Scientist: The target is a MORN repeat-containing protein from a Gemmatimonadota bacterium, possibly just one domain of it: MLQELLAKWRSRNDGPYEDYHDNGELWMKGSYSDGKEDGPFESFFKNGQPEWVCSFAKGELNGPFESYHEDGQLESKGSYSHGKKCGEWTEGTETVRYPSCPPARD

The starting antibody Fv, numbered sequentially along each chain, is: VH: QVQLQESGPGLVAPSQSLSITCTVSGFLLKFSEINWVRQPPGKGLEWLGMIFARGITVYNSALKSRLSISKDNSKSQVFLKMNSLHTDDTARYYCARLVGFQLDYWGQGTTVTVSS VL: DIVLTQSPASLSASVGETVTITCRASGNINDELAWYQQKQGKSPQLLVYYADRLEDGVPSRFSGSGSGTQYSLKINSLQPDDFGSYYCQHLDDSLTFGGGTKLEIK

Co-folded model of the target and the binder:
Amino acid sequence: MLQELLAKWRSRNDGPYEDYHDNGELWMKGSYSDGKEDGPFESFFKNGQPEWVCSFAKGELNGPFESYHEDGQLESKGSYSHGKKCGEWTEGTETVRYPSCPPARD
Amino acid sequence: QVQLQESGPGLVAPSQSLSITCTVSGFLLKFSEINWVRQPPGKGLEWLGMIFARGITVYNSALKSRLSISKDNSKSQVFLKMNSLHTDDTARYYCARLVGFQLDYWGQGTTVTVSS
Amino acid sequence: DIVLTQSPASLSASVGETVTITCRASGNINDELAWYQQKQGKSPQLLVYYADRLEDGVPSRFSGSGSGTQYSLKINSLQPDDFGSYYCQHLDDSLTFGGGTKLEIK
Repeated sequence: MLQELLAKWRSRNDGPYEDYHDNGELWMKGSYSDGKEDGPFESFFKNGQPEWVCSFAKGELNGPFESYHEDGQLESKGSYSHGKKCGEWTEGTETVRYPSCPPARD
Repeated sequence: QVQLQESGPGLVAPSQSLSITCTVSGFLLKFSEINWVRQPPGKGLEWLGMIFARGITVYNSALKSRLSISKDNSKSQVFLKMNSLHTDDTARYYCARLVGFQLDYWGQGTTVTVSS
Repeated sequence: DIVLTQSPASLSASVGETVTITCRASGNINDELAWYQQKQGKSPQLLVYYADRLEDGVPSRFSGSGSGTQYSLKINSLQPDDFGSYYCQHLDDSLTFGGGTKLEIK
């Protein structure tokens, strides 16, 4: 059991990765670079509904973020920069403002 | 910014239990593996165990009978419990995030002194 | 379990010198070795992963090398801020640290 978990864990070194709930439904998918989360990530409830749709850069939350309740209703939406919320967010029924996101650069 | 911060009791008597909380931010605990590491005064680093994203735990075999790691994803907190404390358990206790096969971010650590 | 043996246990050097610290594994670890720096009174910080890859923000005067069972950390042109302790690390069935190398100012 432990060796199998570690072997599965070691497969998260580079490229696409998926994992599954105990019932066989998709739990999460995304990509890794040098063992760190990089690019789009998605997670799902056991019922198949999206839970989190987000982005990472070098293992930190970075870019668009959305979260949902199990019934599919939006829970929160906004952006992260280097692991911190930035800009305007929807949190439940409220709008919350964080420090401005750094400008995107070429 | 990825951050981890430990909070613990400071001073604990022998034979009692230790509880430390690691609070994280800048990443989603649900997708992450968190490790506990301690360092006795003037000595090296000792791995205690880890909790995987799915909640499965692995422990240092020498300490396994006394350790329990758990988490609350909604609070972004990881918990370390150690039972039956000895004075040899005096150390600075860290939590750290596993990325790939290494620990890229560490908390500042919290010192626990086990003394009568 | 893999055992990591660091040498030397302590080392004295002057600002501007180049030093090399070694880590020997009890078996082949396929470059899965990390190096950490711990300054006095601070938490460890990741320097090198996968034997020779530099963590973002680490000065280029640090470099890792090695393969199989023999690994090294080289610090070119020592700066005052480089003094402290250095640890190697591997993850297999368990997460293992080397015994450490204390780098002191001469």

Colleague: Every structure here is computed, and every effect on binding is inferred from those models rather than measured.

Scientist: What does heavy-chain L28Y do? Leu28, in CDR-H1, rests against the target's Trp52 and Leu61.

Colleague: Predicted affinity falls. The variant has no reliable modelled placement, so I can't describe its contacts. Those neighbors are hydrophobic, and tyrosine's hydroxyl may be costly to bury among them.

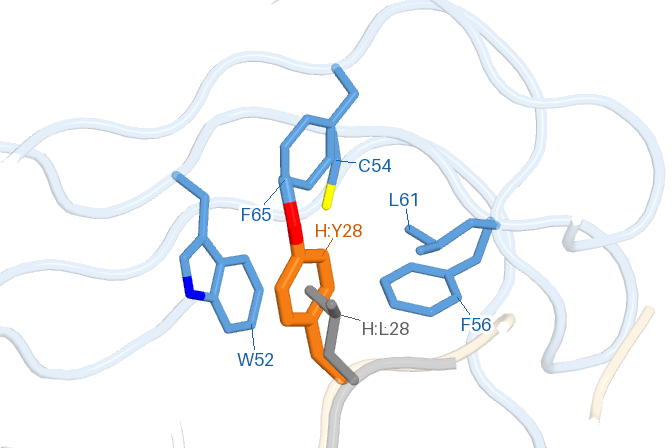
Heavy-chain L28Y near the target's Trp52, Leu61 and Phe65, with the old side chain gray, the new one orange and target residues blue. These views use one predicted model apiece and draw its polar contacts as dashes; the description keeps to bonds found in a majority of the models.

Scientist: In CDR-H2, heavy-chain Phe52 lies against the target's Trp9. How does F52W fare?

Colleague: Predicted affinity is about the same. Tryptophan keeps the Trp9 contact and also reaches Leu6 on the same target helix. There seems to be room for a larger ring but little reward, so phenylalanine stays.

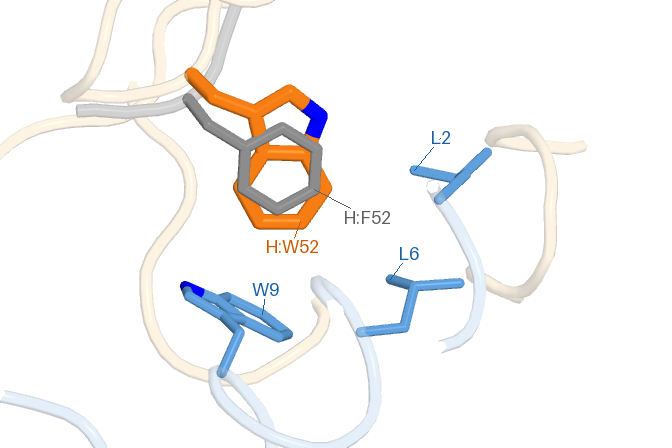
Heavy-chain F52W beside the target's Leu2, Leu6 and Trp9.

Scientist: And heavy-chain V99E? That CDR-H3 valine sits on the target's Gly35 and Lys36.

Colleague: It lowers predicted affinity, and the complex becomes too uncertain to read. Lys36 might look like a partner for glutamate, but light-chain Glu55 already pairs with it, and the target's acidic Asp34 and Glu37 flank the spot. A compact, neutral side chain probably suits this loop better.

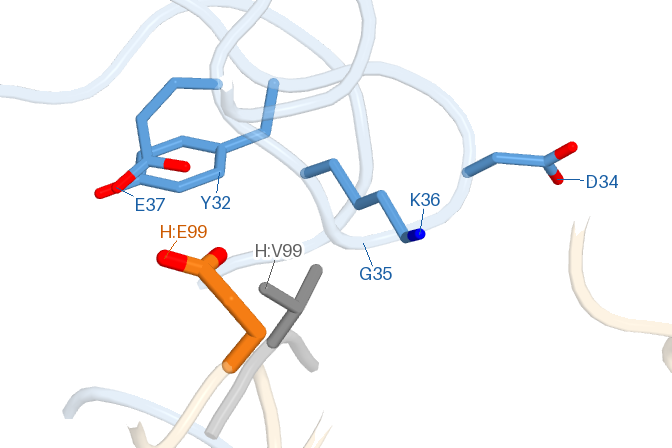
Heavy-chain V99E with the target's loop from Asp34 to Glu37.

Scientist: Back at heavy-chain Leu28, with its contacts to the target's Trp52 and Leu61, what about L28F?

Colleague: Predicted affinity holds level, and leucine stays. Phenylalanine keeps both contacts and adds the target's Phe65. Since this ring is tolerated, tyrosine's problem is more likely its hydroxyl than its ring.

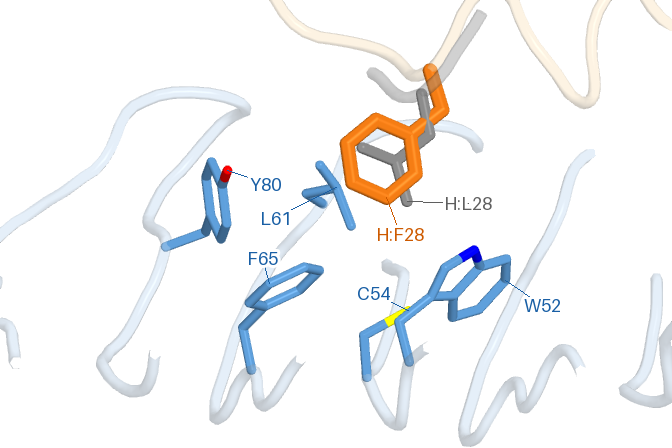
Heavy-chain L28F among the target's Trp52, Leu61 and Phe65.

Scientist: Light-chain Asp56, in CDR-L2, leans on the target's Lys58 and forms a salt bridge with it. What happens with D56S?

Colleague: There is no appreciable change in predicted affinity, so the reference stands. Serine makes no lasting contact with the target. The bridge apparently contributes little, as is common for charge pairs exposed to water.

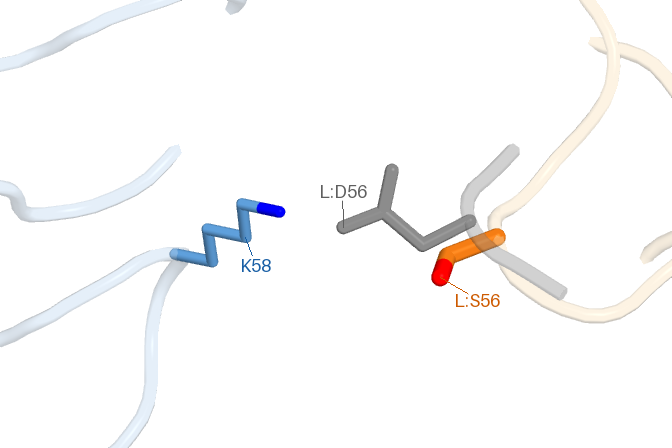
Light-chain D56S near the target's Lys58.

Scientist: Next is heavy-chain F31Y, in CDR-H1, where Phe31 contacts the target's Met28 and Ser43.

Colleague: Predicted affinity drops, and no trustworthy arrangement of the complex emerges. The only addition is a hydroxyl, so I suspect the ring's tip sits against the target's strands with no room or partner for a polar group.

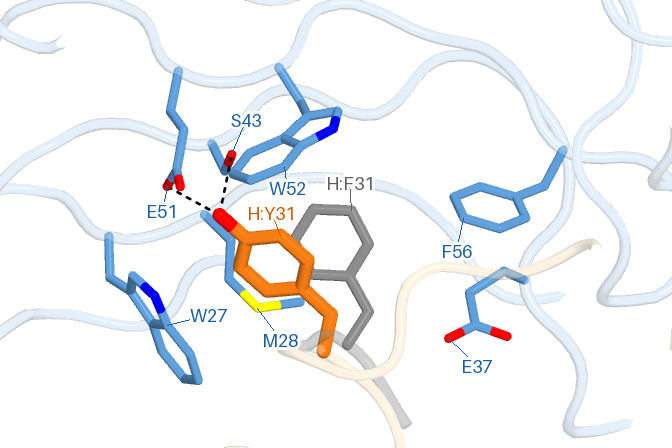
Heavy-chain F31Y with the target's Met28, Ser43 and surrounding residues.

Scientist: Heavy-chain Arg54, in CDR-H2, forms salt bridges with the target's Asp19 and Asp22, hydrogen-bonds to the Tyr20 backbone and lies on Trp27. It is also near the like-charged Lys8. What does R54D give?

Colleague: A fall in predicted affinity, with the binding geometry left unresolved. Aspartate would face two acidic residues and cannot donate that hydrogen bond. Those costs presumably outweigh any relief near Lys8.

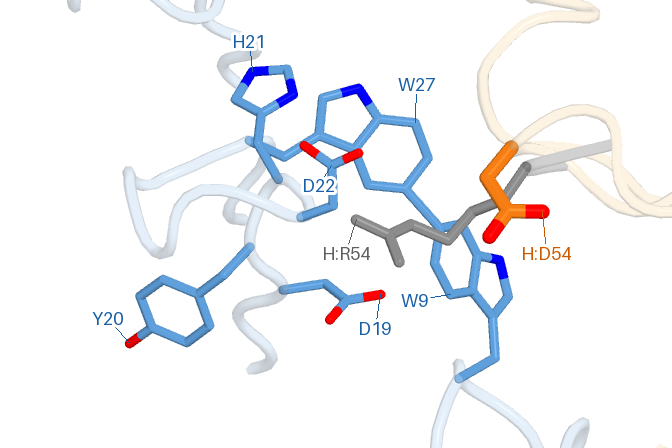
Heavy-chain R54D facing the target's Asp19, Tyr20, Asp22 and Trp27.

Scientist: Heavy-chain K30E reverses a charge in CDR-H1. Lys30 touches the target's Trp27, Glu51 and Trp52, with a salt bridge to Glu51.

Colleague: Predicted affinity rises, and this variant becomes the reference. Glu30 hydrogen-bonds to both tryptophans and still lies against Trp27. A carboxylate can accept hydrogen bonds from indole NH groups, which lysine cannot. That may more than repay the lost bridge and the like charge now close to Glu51.

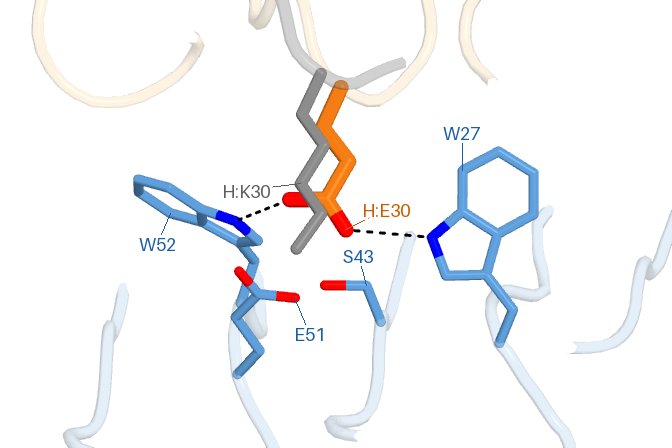
Heavy-chain K30E among the target's Trp27, Glu51 and Trp52.

Scientist: With Glu30 in place, what about heavy-chain R97M? Arg97, in CDR-H3, hydrogen-bonds to the backbone of the target's Gly59.

Colleague: Predicted affinity falls sharply, and the models offer no dependable complex. Methionine is long and flexible but cannot donate that bond. Arginine's charge may also matter, with the target's Glu37 nearby, though this mutation doesn't separate the two effects.

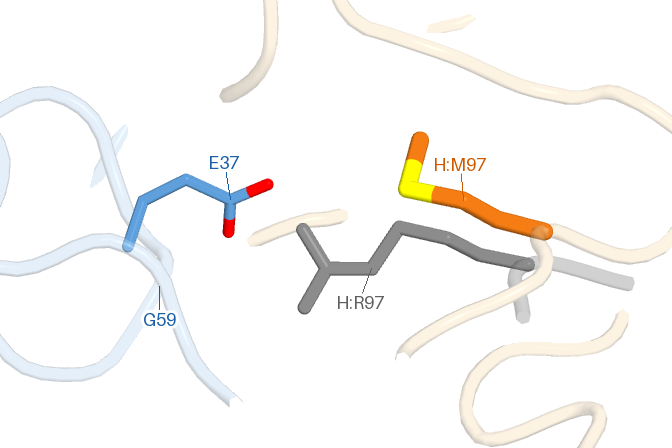
Heavy-chain R97M near the target's Glu37 and Gly59.

Scientist: In this reference, heavy-chain Phe31 touches the target's Phe41 and Phe56 as well as Met28 and Ser43. How does F31Y do here?

Colleague: The loss in predicted affinity is large this time, again without a credible placement. The phenylalanine now appears more enclosed by hydrophobic residues, which could make a hydroxyl even harder to accommodate.

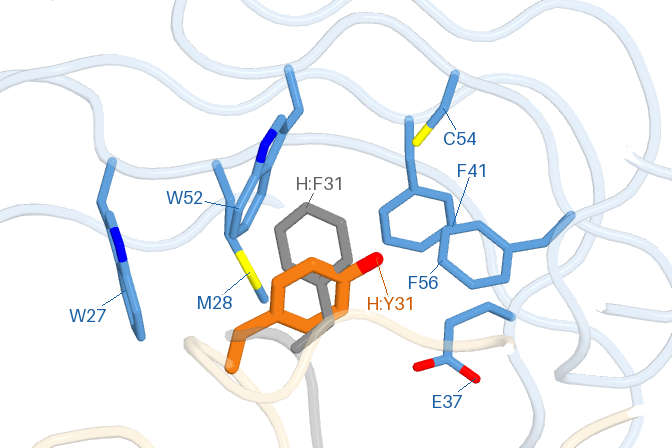
Heavy-chain F31Y with the target's Met28, Phe41 and Phe56.

Scientist: Heavy-chain Phe27, in CDR-H1, only grazes the target's Phe56, Gly59 and Leu61. What comes of F27W?

Colleague: Predicted affinity is essentially unchanged, and we keep phenylalanine. Tryptophan brushes the same residues plus Glu37, all lightly. The extra bulk doesn't seem to become useful packing.

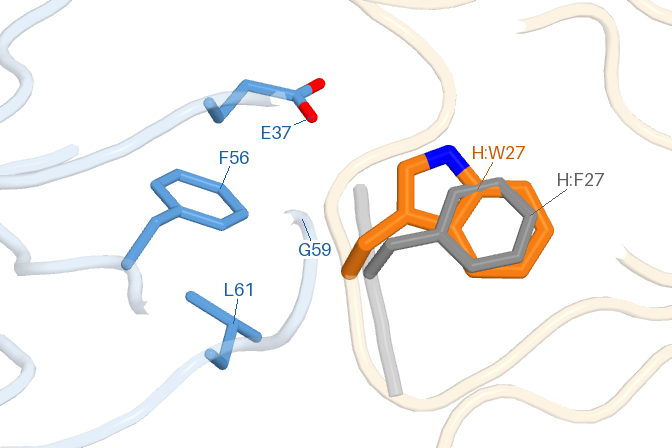
Heavy-chain F27W near the target's Glu37, Phe56, Gly59 and Leu61.

Scientist: What about heavy-chain E33R? This CDR-H1 glutamate lies against the target's Trp9, hydrogen-bonds to it and forms a salt bridge with Arg12.

Colleague: Predicted affinity falls steeply. Arg33 still touches Trp9, but both polar interactions disappear. Heavy-chain Leu98 also loses Trp9 and heavy-chain Arg54 loses its bridge to Asp22, although heavy-chain Phe52 picks up the target's Leu2. A bulky positive residue near Arg12 probably unsettles the surrounding fit.

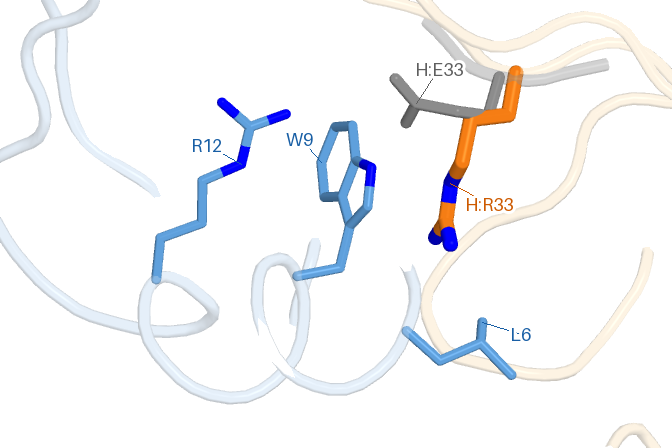
Heavy-chain E33R beside the target's Leu6, Trp9 and Arg12.

Scientist: Heavy-chain Gly100, in CDR-H3, makes only glancing contact with the target's Trp9 and Gly35. What does G100R do?

Colleague: It raises predicted affinity and is carried forward in the new reference. Arg100 forms a salt bridge with the target's Asp14 and settles against Gly35. Elsewhere, heavy-chain Gln1 gains a backbone hydrogen bond to the target's Glu60. The likely benefit is that a long, positive side chain reaches an acidic partner that glycine cannot.

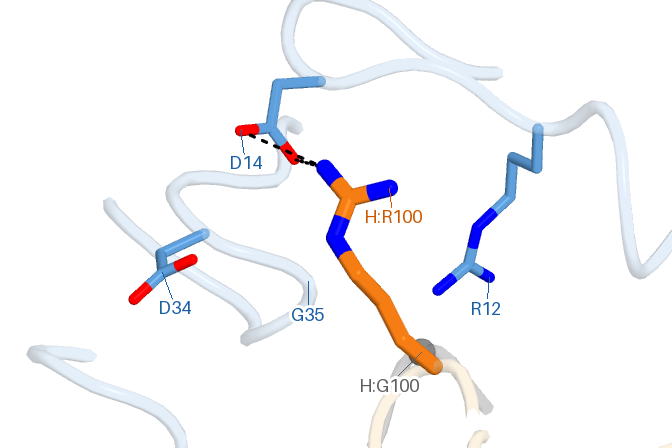
Heavy-chain G100R with the target's Asp14 and Gly35.

Scientist: And heavy-chain S32T, in CDR-H1? Ser32 hardly touches the target, just skimming Glu37.

Colleague: Predicted affinity rises, making this variant the reference. Threonine also just skims Glu37. Heavy-chain Glu30 trades its hydrogen bond to the target's Trp52 for packing against it, and heavy-chain Gln1 loses its bond to Glu60. These contacts don't explain the gain. The added methyl might steady the loop, but that is a guess.

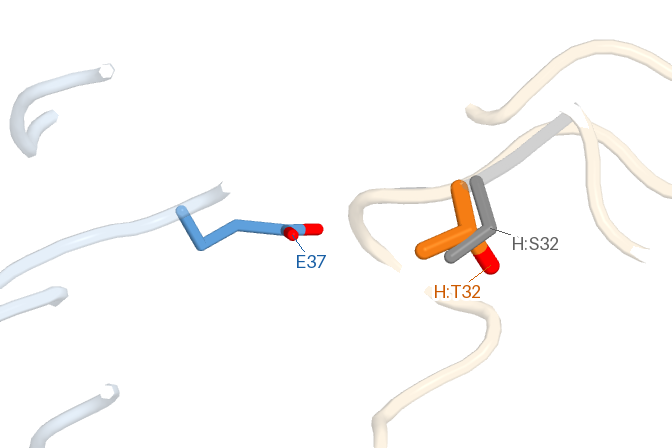
Heavy-chain S32T near the target's Glu37.

Scientist: Light-chain Glu32, in CDR-L1, forms a salt bridge with the target's Arg10. How does E32Q compare?

Colleague: Predicted affinity goes down, so glutamate stays. Gln32 has no persistent target contact, and heavy-chain Glu30 regaining its hydrogen bond to Trp52 doesn't make up the loss. Glutamine is nearly the same shape as glutamate, which points to the charge as what matters.

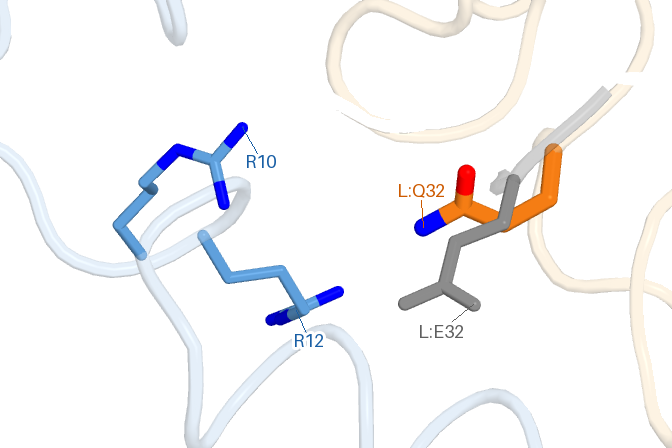
Light-chain E32Q near the target's Arg10 and Arg12.

Scientist: Which design comes out best overall?

Colleague: The one with heavy-chain K30E/S32T/G100R. Its predicted affinity is far above the starting design's, and its interface is modelled with confidence. Its sequence is: VH: QVQLQESGPGLVAPSQSLSITCTVSGFLLEFTEINWVRQPPGKGLEWLGMIFARGITVYNSALKSRLSISKDNSKSQVFLKMNSLHTDDTARYYCARLVRFQLDYWGQGTTVTVSS VL: DIVLTQSPASLSASVGETVTITCRASGNINDELAWYQQKQGKSPQLLVYYADRLEDGVPSRFSGSGSGTQYSLKINSLQPDDFGSYYCQHLDDSLTFGGGTKLEIK

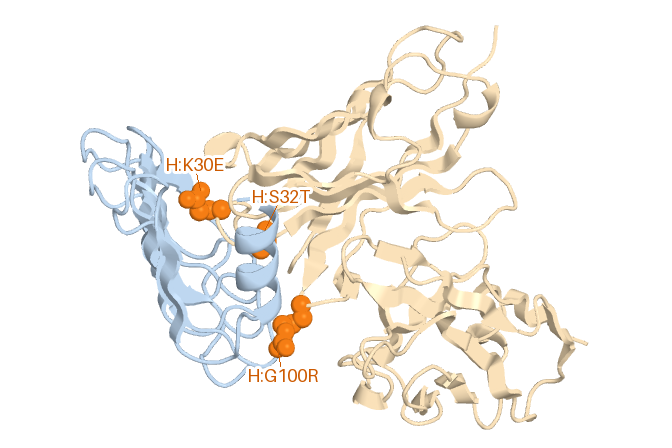
The whole final complex, with the target pale blue, the binder pale orange and the side chains that differ from the start as orange spheres.

Scientist: So what does this target want from a binder?

Colleague: The predictions favor hydrophobic side chains against its strands: phenylalanine at heavy-chain 31, among Met28, Phe41 and Phe56, and leucine or phenylalanine at heavy-chain 28, by Trp52 and Leu61. They also favor glutamates beside its tryptophans, at heavy-chain 30 for Trp27 and heavy-chain 33 for Trp9, and another at light-chain 32 for Arg10.

Arginine is preferred at heavy-chain 54 for the target's Asp19 and Asp22, at heavy-chain 97 for the Gly59 backbone, and at heavy-chain 100 for Asp14. Threonine is favored over serine at heavy-chain 32, for unclear reasons.

Scientist: And what should a designer avoid?

Colleague: The predictions argue against tyrosine at heavy-chain 28 or 31, acidic residues at heavy-chain 54 or 99, arginine at heavy-chain 33, and removing the charge at heavy-chain 97 or light-chain 32. Larger rings at heavy-chain 27, 28 or 52 bring no clear predicted gain, and the light-chain salt bridge to the target's Lys58 appears dispensable.